# Case study: an antibody Fv against a cytoplasmic protein from Rhodosorus marinus

The target was a cytoplasmic protein from Rhodosorus marinus, and the sequence used may be one domain of it. The binder was an antibody Fv with a heavy chain (HC) and a light chain (LC), each numbered sequentially from its first residue.

Target sequence: MVGVVITIRLIRDFEYRNVKLMVMRDVDLSCSGAELKANILKRIAEESVFVTLRRSDLNTLKIHQLSAHQYKDQNLVVNLDRDDWVIEDSDRLEDKGVSAEAEISFYNNDAYWSFKQNPVVKW

Starting design: VH: QVQLQQSGPELVKPGASVKISCKASGYTFTYYTMNWVKQRPGQGLEWIGRIFPYYGDINYSEKFKGKATLTADKSSSTAYMHLSSLTSVDSAVYFCARGSSSPSSAGPMDYWGQGTSVTVSS VL: DILLTQSPAILSVSPGERVSLSCRASQSVTVLLHWYQQRTNGSPRPLIKYAAVLDSGIPSRFSGSGSGTDFTLNINSVESEDIADYFCQQADKSSTTFGAGTKLELK

Structure prediction before any mutation:
């Protein structure tokens, strides 16, 4: 199968909307959440553009947008209401409904739950 | 700094029970699983089970069902493991370890307690 | 249950040597294989997650490789502080298992 392009939304913090985008090319949608996470973490460690994220303890993948067919959400941070959109380590991306041009958030789980309790942004 | 502080060593007689504590600090206790791991001298690590304190979801290793009972106190950020009907094979060091942010997965264990020694002797 | 077989059980080395520690799973765990270091009287310390991702603060002389059933932990140039037991962990299902460990010791 030919790989697809997806975008990873690397969230440094929720309150100030500090998000960096990582474009992933040639993604095999049969891969697991663990394989995706491992690839993202390696790129963060190796690429200088991501140096500010290396101490952010990013640990959780959650679908923001399933494909290019989805509406662009004006919320730039994270999807707060689809707990079933968390991608577990053993999930296959295609089984979660991910397809070409999907957007997937990668963030610190503790920071996410804290923000979800009181989702007030500071800009 | 994430820290897991376990209760002190236990010396007990066969047939007794023990309750080990693991107090978490430096992170939000309820958002991560807490695992328990047994290590006997000269043997490897054995996973006992995990609890996700937010929902109270518990998963046990089949070997430890009926031996171990996991609980958590959200207000004190403390996980507990109760071991019952102790025999000599239960003599070991027991660790707590923080795991995945999901109840469905053990995940990698990124922070470990210092261990609690339990010695069962007649 | 997924059985993890670590080899060798004991590995004696001199400082500066390159070493490789093996972990073999009884069935595929994809990349859900993690490595830990445990020094004498210490707690396990994470080294490598997801087969090949170096944990924060771990020296670059450590590396991991593999997927599926065969995994390797490498230490490019052993230092005296690396003397420890090394364990692999699989986390593919709702339960997890550990290997029996490899003891790394000085000659």
């Amino acid at each position: 199968m030919v790989g697809v392009v997806i975008t990873i939304r690397l969230i440094r913090d929720f309150e100030y909307r500090n998000v960096k985008l990582m474009v992933m090319r040639d993604v095999d949608l049969s891969c697991s959440g663990a394989e995706l996470k491992a690839n993202i973490l390696k790129r963060i460690a190796e690429e200088s553009v991501f140096v500010t994220l290396r101490r952010s303890d990013l640990n959780t993948l959650k679908i923001h947008q399933l494909s290019a067919h989805q509406y662009k959400d004006q919320n730039l941070v994270v999807n707060l209401d689809r707990d079933d959109w968390v991608i577990e380590d053993s999930d296959r991306l295609e089984d979660k409904g991910v397809s070409a041009e999907a957007e997937i958030s990668f963030y610190n789980n503790d920071a996410y739950w804290s923000f979800k309790q009181n989702p007030v942004v500071k800009w | 700094q994430v820290q897991l502080q376990q209760s002190g060593p236990e010396l007990v007689k066969p047939g007794a029970s023990v309750k080990i504590s693991c107090k978490a600090s430096g992170y939000t206790f309820t958002y991560y699983t807490m695992n328990w791991v047994k290590q006997r001298p000269g043997q490897g690590l054995e996973w006992i089970g995990r609890i996700f304190p937010y929902y109270g979801d518990i998963n046990y290793s089949e070997k430890f069902k009926g031996k171990a009972t996991l609980t958590a106190d959200k207000s004190s950020s403390t996980a507990y493991m109760h071991l019952s009907s102790l025999t000599s094979v239960d003599s070991a060091v027991y660790f707590c370890a923080r795991g995945s942010s999901s109840p469905s997965s053990a995940g990698p264990m990124d922070y470990w307690g210092q261990g609690t020694s339990v010695t069962v002797s007649s | 249950d997924i059985l993890l077989t670590q080899s060798p059980a004991i590995l004696s080395v001199s400082p500066g040597e390159r070493v490789s520690l093996s972990c073999r799973a009884s069935q595929s765990v994809t990349v859900l294989l993690h490595w830990y270091q445990q020094r004498t009287n210490g707690s396990p310390r994470p080294l490598i997650k997801y087969a090949a991702v170096l944990d924060s603060g771990i020296p670059s002389r450590f590396s991991g490789s593999g997927s599926g059933t065969d995994f390797t932990l490498n230490i490019n140039s052993v230092e005296s502080e690396d003397i420890a037991d090394y364990f692999c962990q699989q986390a593919d299902k709702s339960s997890t298992t550990f290997g029996a460990g490899t003891k790394l010791e000085l000659k």

No laboratory measurements were used: the structures and the binding effects described here are all computational predictions.

The modelled site was rich in acid. Target Glu35, Asp57, Glu88, Asp89, Asp91 and Asp110 lay in or around it, with Lys37 as a basic exception. Target Ala34, Ala38 and Leu41 formed a small greasy patch on a helix, Trp113 offered an aromatic surface, and Asn59, Thr60 and Asn109 added polar groups.

In the starting design, HC Thr28 hydrogen-bonded to target Asp110 through both backbone and side chain, and HC Tyr31 and Tyr32 lay nearby. In CDR-H3, HC Arg98 formed a salt bridge with target Asp57, while HC Ser102 hydrogen-bonded to target Glu88. HC Asp110 sat close to target Asp57, a pairing of like charges. The light chain covered the helix with LC Val31, Leu32, Tyr50 and Val53. Each candidate below changed the best design so far, called the current lead.

1. The first candidate carried the edit HC Ser101→Glu, in CDR-H3. Its predicted affinity was lower than that of the starting design, which remained the current lead. The original serine rested against target Asn109. The glutamate variant gave no reliable modelled pose, so its new contacts cannot be described. A longer, charged side chain probably suited this spot less well than the small serine.

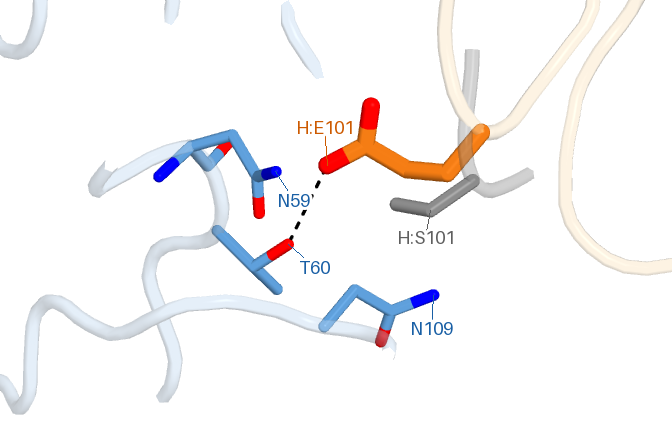
Close-up of HC Ser101→Glu, with the old side chain in gray, the new one in orange and target residues Asn59, Thr60 and Asn109 in blue. Dashes in these pictures mark polar contacts in a single prediction; the discussion ignores those that don't recur across predictions.

2. The next candidate placed glycine at the same position, HC Ser101→Gly. Predicted affinity was higher, and this design became the current lead. The contact list does not explain the gain: glycine had no lasting contact with the target, the serine's touch on target Asn109 was gone, and the salt bridge from HC Arg98 to target Asp57 was also missing from the new model.

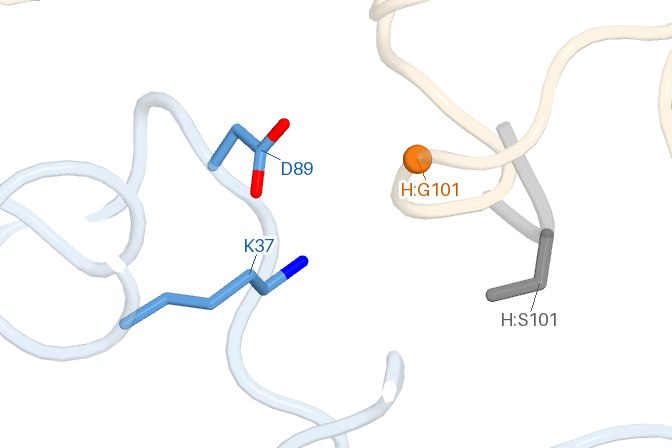
Close-up of HC Ser101→Gly, with the old binder laid onto the new pose and target residues Lys37 and Asp89 shown.

3. HC Gly101→Arg then tested a long, basic side chain there. The edit was predicted to be highly damaging, and the current lead stood. Glycine had made no steady contact, so no particular interaction was given up. Opposite charge might seem welcome near so many target acids, but the arginine variant had no trustworthy pose; its bulk is a likely reason.

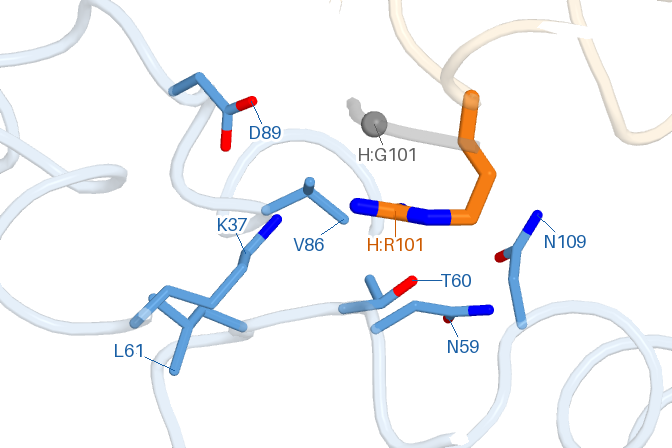
Close-up of HC Gly101→Arg, with the variant laid onto the earlier design's pose and target residues Lys37, Asn59, Thr60, Leu61, Val86, Asp89 and Asn109 shown.

4. Three edits came together in this candidate: HC Ser105→Gly in CDR-H3, LC Thr30→Val in CDR-L1 and LC Val53→Ser in CDR-L2. It was expected to be a far weaker binder and was not carried forward. In the current lead, HC Ser105 made only slight contact with target Glu88 and Asp89, LC Thr30 lay against target Glu35, and LC Val53 covered target Ala38 and Leu41. Exchanging valine for polar serine over that greasy patch may have hurt, but the edits were not separated, and the variant's pose was too uncertain to read.

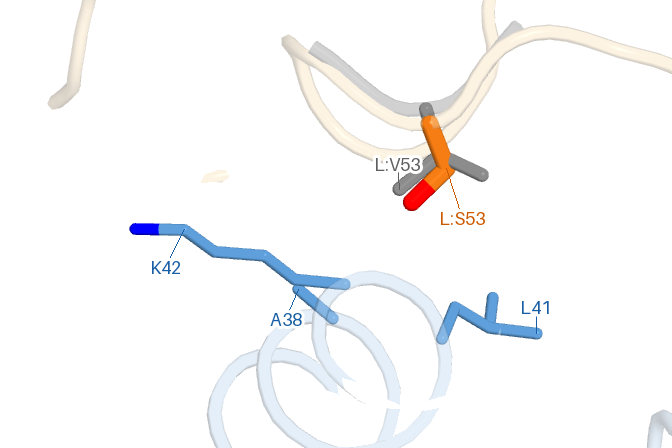
Close-up of LC Val53→Ser, with target residues Ala38, Leu41 and Lys42 shown.

5. LC Val31→Tyr, in CDR-L1, was a single edit. The modelled interaction became much weaker, and the current lead was kept. Valine had fitted against target Ala34 and Glu35 on the helix. No dependable pose was found for the tyrosine, which was probably too large for the space the valine had filled.

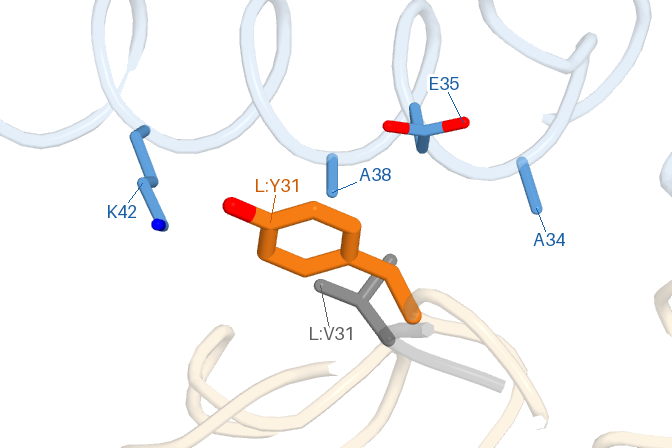
Close-up of LC Val31→Tyr, with target residues Ala34, Glu35, Ala38 and Lys42 shown.

6. This candidate paired LC Lys49→Ile, in the framework beside CDR-L2, with LC Tyr50→Leu, in the loop itself. Predicted affinity fell sharply, and neither edit was retained. LC Lys49 had only grazed target Leu41. LC Tyr50 had done much more, covering target Ala34, Lys37, Ala38 and Asp89 and hydrogen-bonding to Lys37 and Asp89. Leucine cannot form such side-chain hydrogen bonds, a plausible cause of the loss, though the pair was never split and the new pose was unclear.

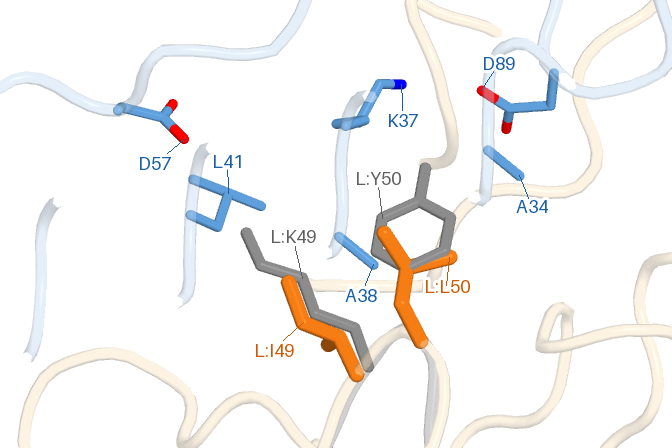
Close-up of LC Tyr50→Leu and LC Lys49→Ile, with target residues Ala34, Lys37, Ala38, Leu41, Asp57 and Asp89 shown.

7. HC Gly101→Pro returned to the position in CDR-H3 where glycine now stood. The edit was predicted to be tolerated, with affinity about unchanged, so the current lead kept its glycine. Proline did gain a contact, resting against target Asn109 where glycine had touched nothing steadily. That extra contact evidently brought no clear predicted benefit.

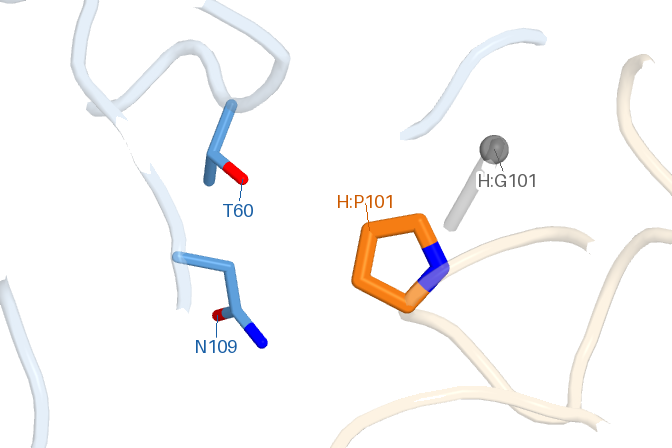
Close-up of HC Gly101→Pro, with the old binder laid onto the new pose and target residues Thr60 and Asn109 shown.

8. HC Thr28→Ser, in CDR-H1, removed one methyl group. It was predicted to be strongly advantageous, and the design became the current lead. Serine preserved both hydrogen bonds to target Asp110, one from its backbone and one from its side chain, while HC Tyr31 lost its contact with the same aspartate. Keeping the hydroxyl explains how the bonds survived, but the listed contacts do not account for so large a gain.

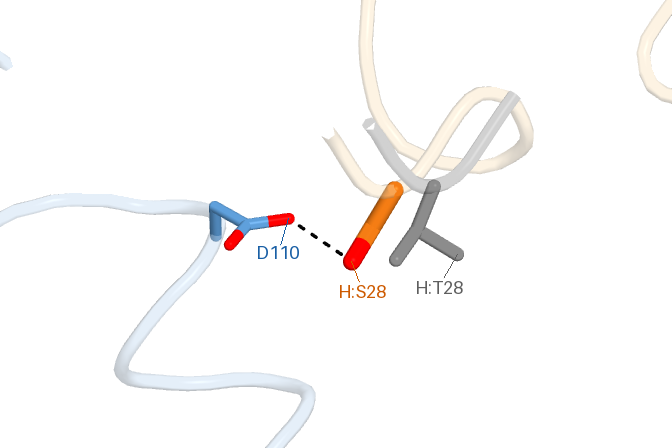
Close-up of HC Thr28→Ser, with target residue Asp110 shown.

9. HC Ser102→Asn changed a well-connected residue in CDR-H3. The candidate was expected to be a far weaker binder, and the serine stayed. That serine's side chain hydrogen-bonded to target Glu88 and to the backbone of target Asp89, and the residue lay against both. Asparagine is also polar but larger, so size may have been the difficulty; its pose could not be modelled with confidence.

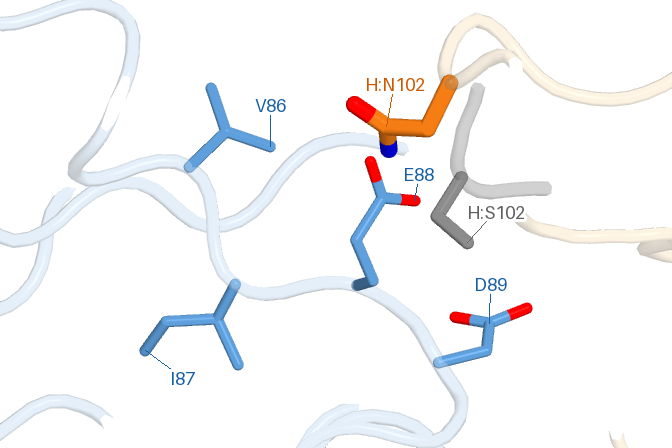
Close-up of HC Ser102→Asn, with the variant laid onto the earlier design's pose and target residues Val86, Ile87, Glu88 and Asp89 shown.

10. Three CDR-H3 edits were combined here: HC Pro103→Ser, HC Gly107→Gln and HC Asp110→Ser. Together they were predicted to be severely damaging, and none was carried forward. HC Pro103 had rested on target Glu88, and HC Gly107 had come just within reach of target Asp89. HC Asp110 had sat near the like-charged target Asp57, so its removal might have looked helpful. The combination cannot show which edit did the harm, and it yielded no reliable pose.

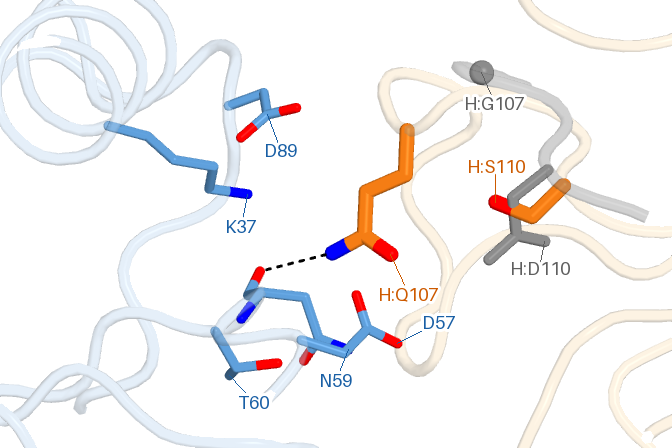
Close-up of HC Gly107→Gln and HC Asp110→Ser, with target residues Lys37, Asp57, Asn59, Thr60 and Asp89 shown.

11. HC Ser100→His put an aromatic ring into CDR-H3. Predicted affinity was lower, and the current lead was unchanged. The serine had only brushed target Asn59, whereas histidine lay firmly against it. Elsewhere, LC Tyr50 lost its hydrogen bond to target Lys37. The bulkier ring may have gained its local contact at the expense of the surrounding fit.

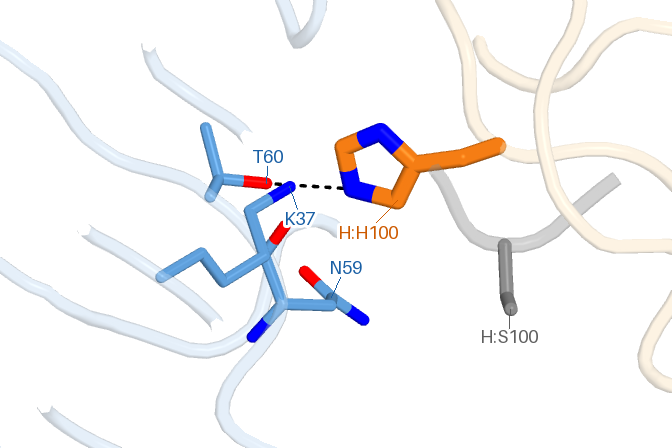
Close-up of HC Ser100→His, with target residues Lys37, Asn59 and Thr60 shown.

12. This candidate joined HC Asp110→Pro to LC Tyr50→Arg. The modelled interaction was much weaker, and both original residues remained. HC Asp110 had again been near target Asp57. LC Tyr50 had covered target Ala34, Lys37, Ala38, Leu41 and Asp89, with hydrogen bonds to Lys37 and Asp89. Arginine would bring like charge towards Lys37, a possible drawback, but the two edits were not tested apart and no sound pose emerged.

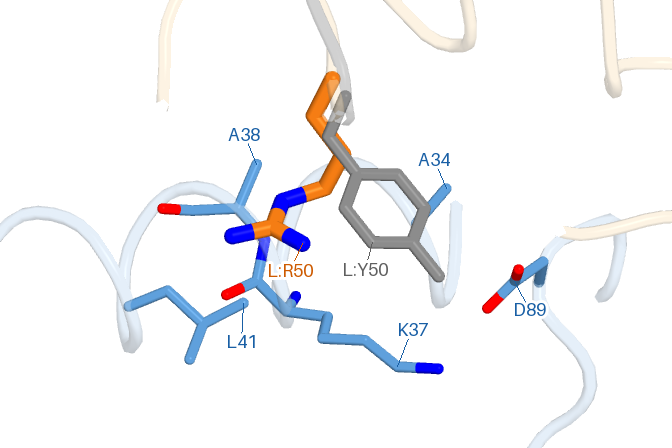
Close-up of LC Tyr50→Arg, with the variant laid onto the earlier design's pose and target residues Ala34, Lys37, Ala38, Leu41 and Asp89 shown.

13. HC Ser100→Asn and HC Ala106→Ile were made together in CDR-H3. Predicted affinity increased, and the pair entered the current lead. Where serine had barely met target Asn59, asparagine hydrogen-bonded to both Asn59 and Asp57. HC Residue 106 had no steady target contact before or after, while HC Pro103 now rested on target Thr60. The amide's added hydrogen bonds may have helped, but the isoleucine's share is unknown.

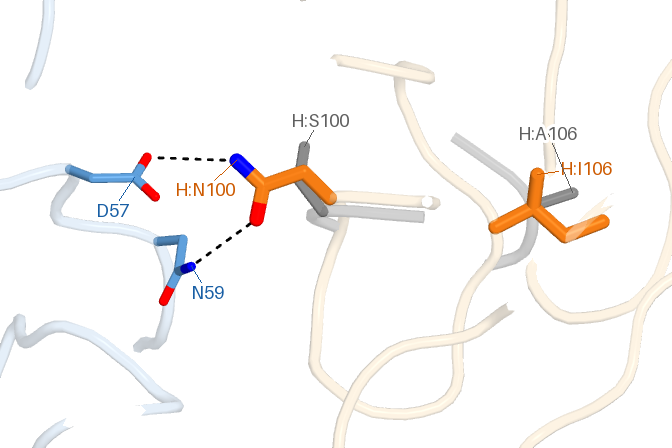
Close-up of HC Ser100→Asn and HC Ala106→Ile, with target residues Asp57 and Asn59 shown.

14. HC Ser102→Gly removed the side chain from that well-connected position. Predicted affinity was about the same, so the current lead kept its serine. The serine's bonds to target Glu88 and Asp89 disappeared, as did those from HC Arg98 and HC Asn100 to target Asp57. In exchange, the backbones of HC Gly101 and HC Ser104 bonded to target Asp89 and Glu88 respectively, and HC Pro103 settled on Glu88. These gains may have offset the losses.

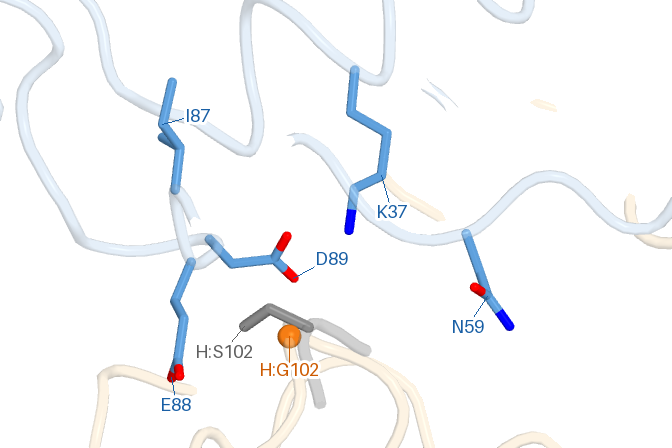
Close-up of HC Ser102→Gly, with target residues Lys37, Asn59, Ile87, Glu88 and Asp89 shown.

15. HC Gly99→Ala, HC Ser102→Gly and LC Thr30→Ser were combined. The candidate was expected to be a stronger binder and became the current lead. HC Gly102 again made little contact, and HC Ala99 made none that lasted. LC Ser30 hydrogen-bonded to target Glu35, which LC Thr30 had scarcely touched. HC Asn100 lost its bond to target Asp57 but gained bonds to Thr60, Asn109 and the backbone of Asn59; the HC Arg98 salt bridge was lost. Since HC Ser102→Gly alone had been neutral, the gain probably needed at least one of the other edits, but neither was isolated.

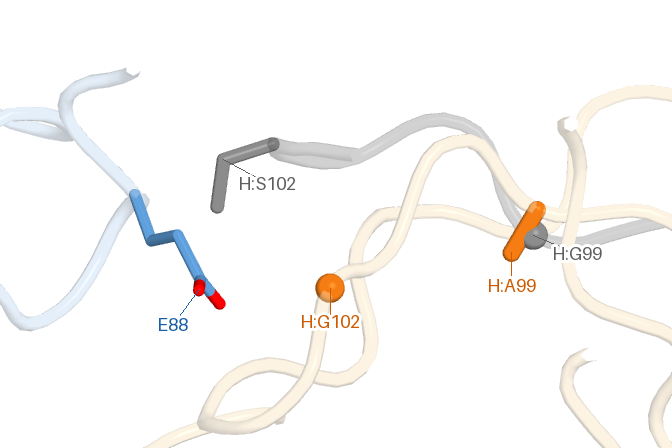
Close-up of HC Ser102→Gly and HC Gly99→Ala, with the old binder laid onto the new pose and target residue Glu88 shown.

This last design was the overall best, with a predicted affinity far higher than that of the starting design.

Final design: VH: QVQLQQSGPELVKPGASVKISCKASGYSFTYYTMNWVKQRPGQGLEWIGRIFPYYGDINYSEKFKGKATLTADKSSSTAYMHLSSLTSVDSAVYFCARANGGPSSIGPMDYWGQGTSVTVSS VL: DILLTQSPAILSVSPGERVSLSCRASQSVSVLLHWYQQRTNGSPRPLIKYAAVLDSGIPSRFSGSGSGTDFTLNINSVESEDIADYFCQQADKSSTTFGAGTKLELK

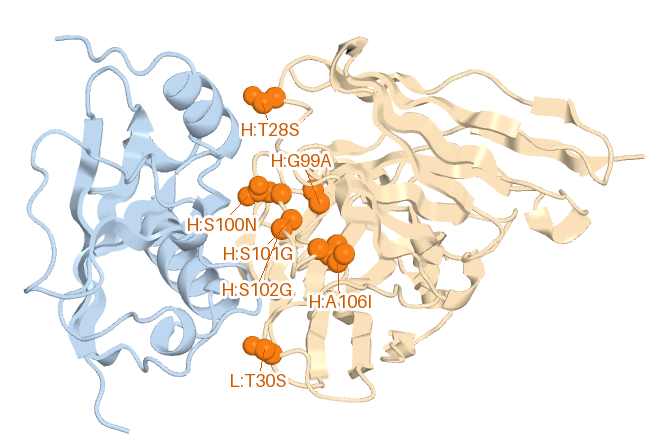
The whole final complex, with the target in pale blue, the binder in pale orange and the side chains that differ from the start as orange spheres.

What this target wants, according to the predictions, is a compact CDR-H3 with well-placed polar groups. HC position 101 favored small residues: glycine was predicted better than serine, proline matched glycine, and both glutamate and arginine did worse. Positive charge alone was therefore no remedy for an acidic site. At HC 102, serine and glycine were about equal, while asparagine was strongly disfavored. At HC 100, asparagine looked promising through its bonds to target Asn59, Thr60 and Asn109, though it arrived with another edit; histidine was worse. In CDR-H1, a small hydroxyl residue at HC 28 kept the bonds to target Asp110, with serine clearly preferred to threonine.

On the light chain, the predictions favored valine at LC 31 against target Ala34 and Glu35, and disfavored tyrosine there. Tyrosine at LC 50 and valine at LC 53 seem worth keeping for the helix, but their replacements were tested only alongside other edits. The same doubt applies to HC Asp110: both designs that replaced it did far worse, despite its awkward closeness to target Asp57. Serine at LC 30 may help through target Glu35, again without isolated proof. The broad advice is to avoid bulk in the tight CDR-H3 positions, keep the light chain's cover over the helix, and test combined edits singly before crediting any one of them.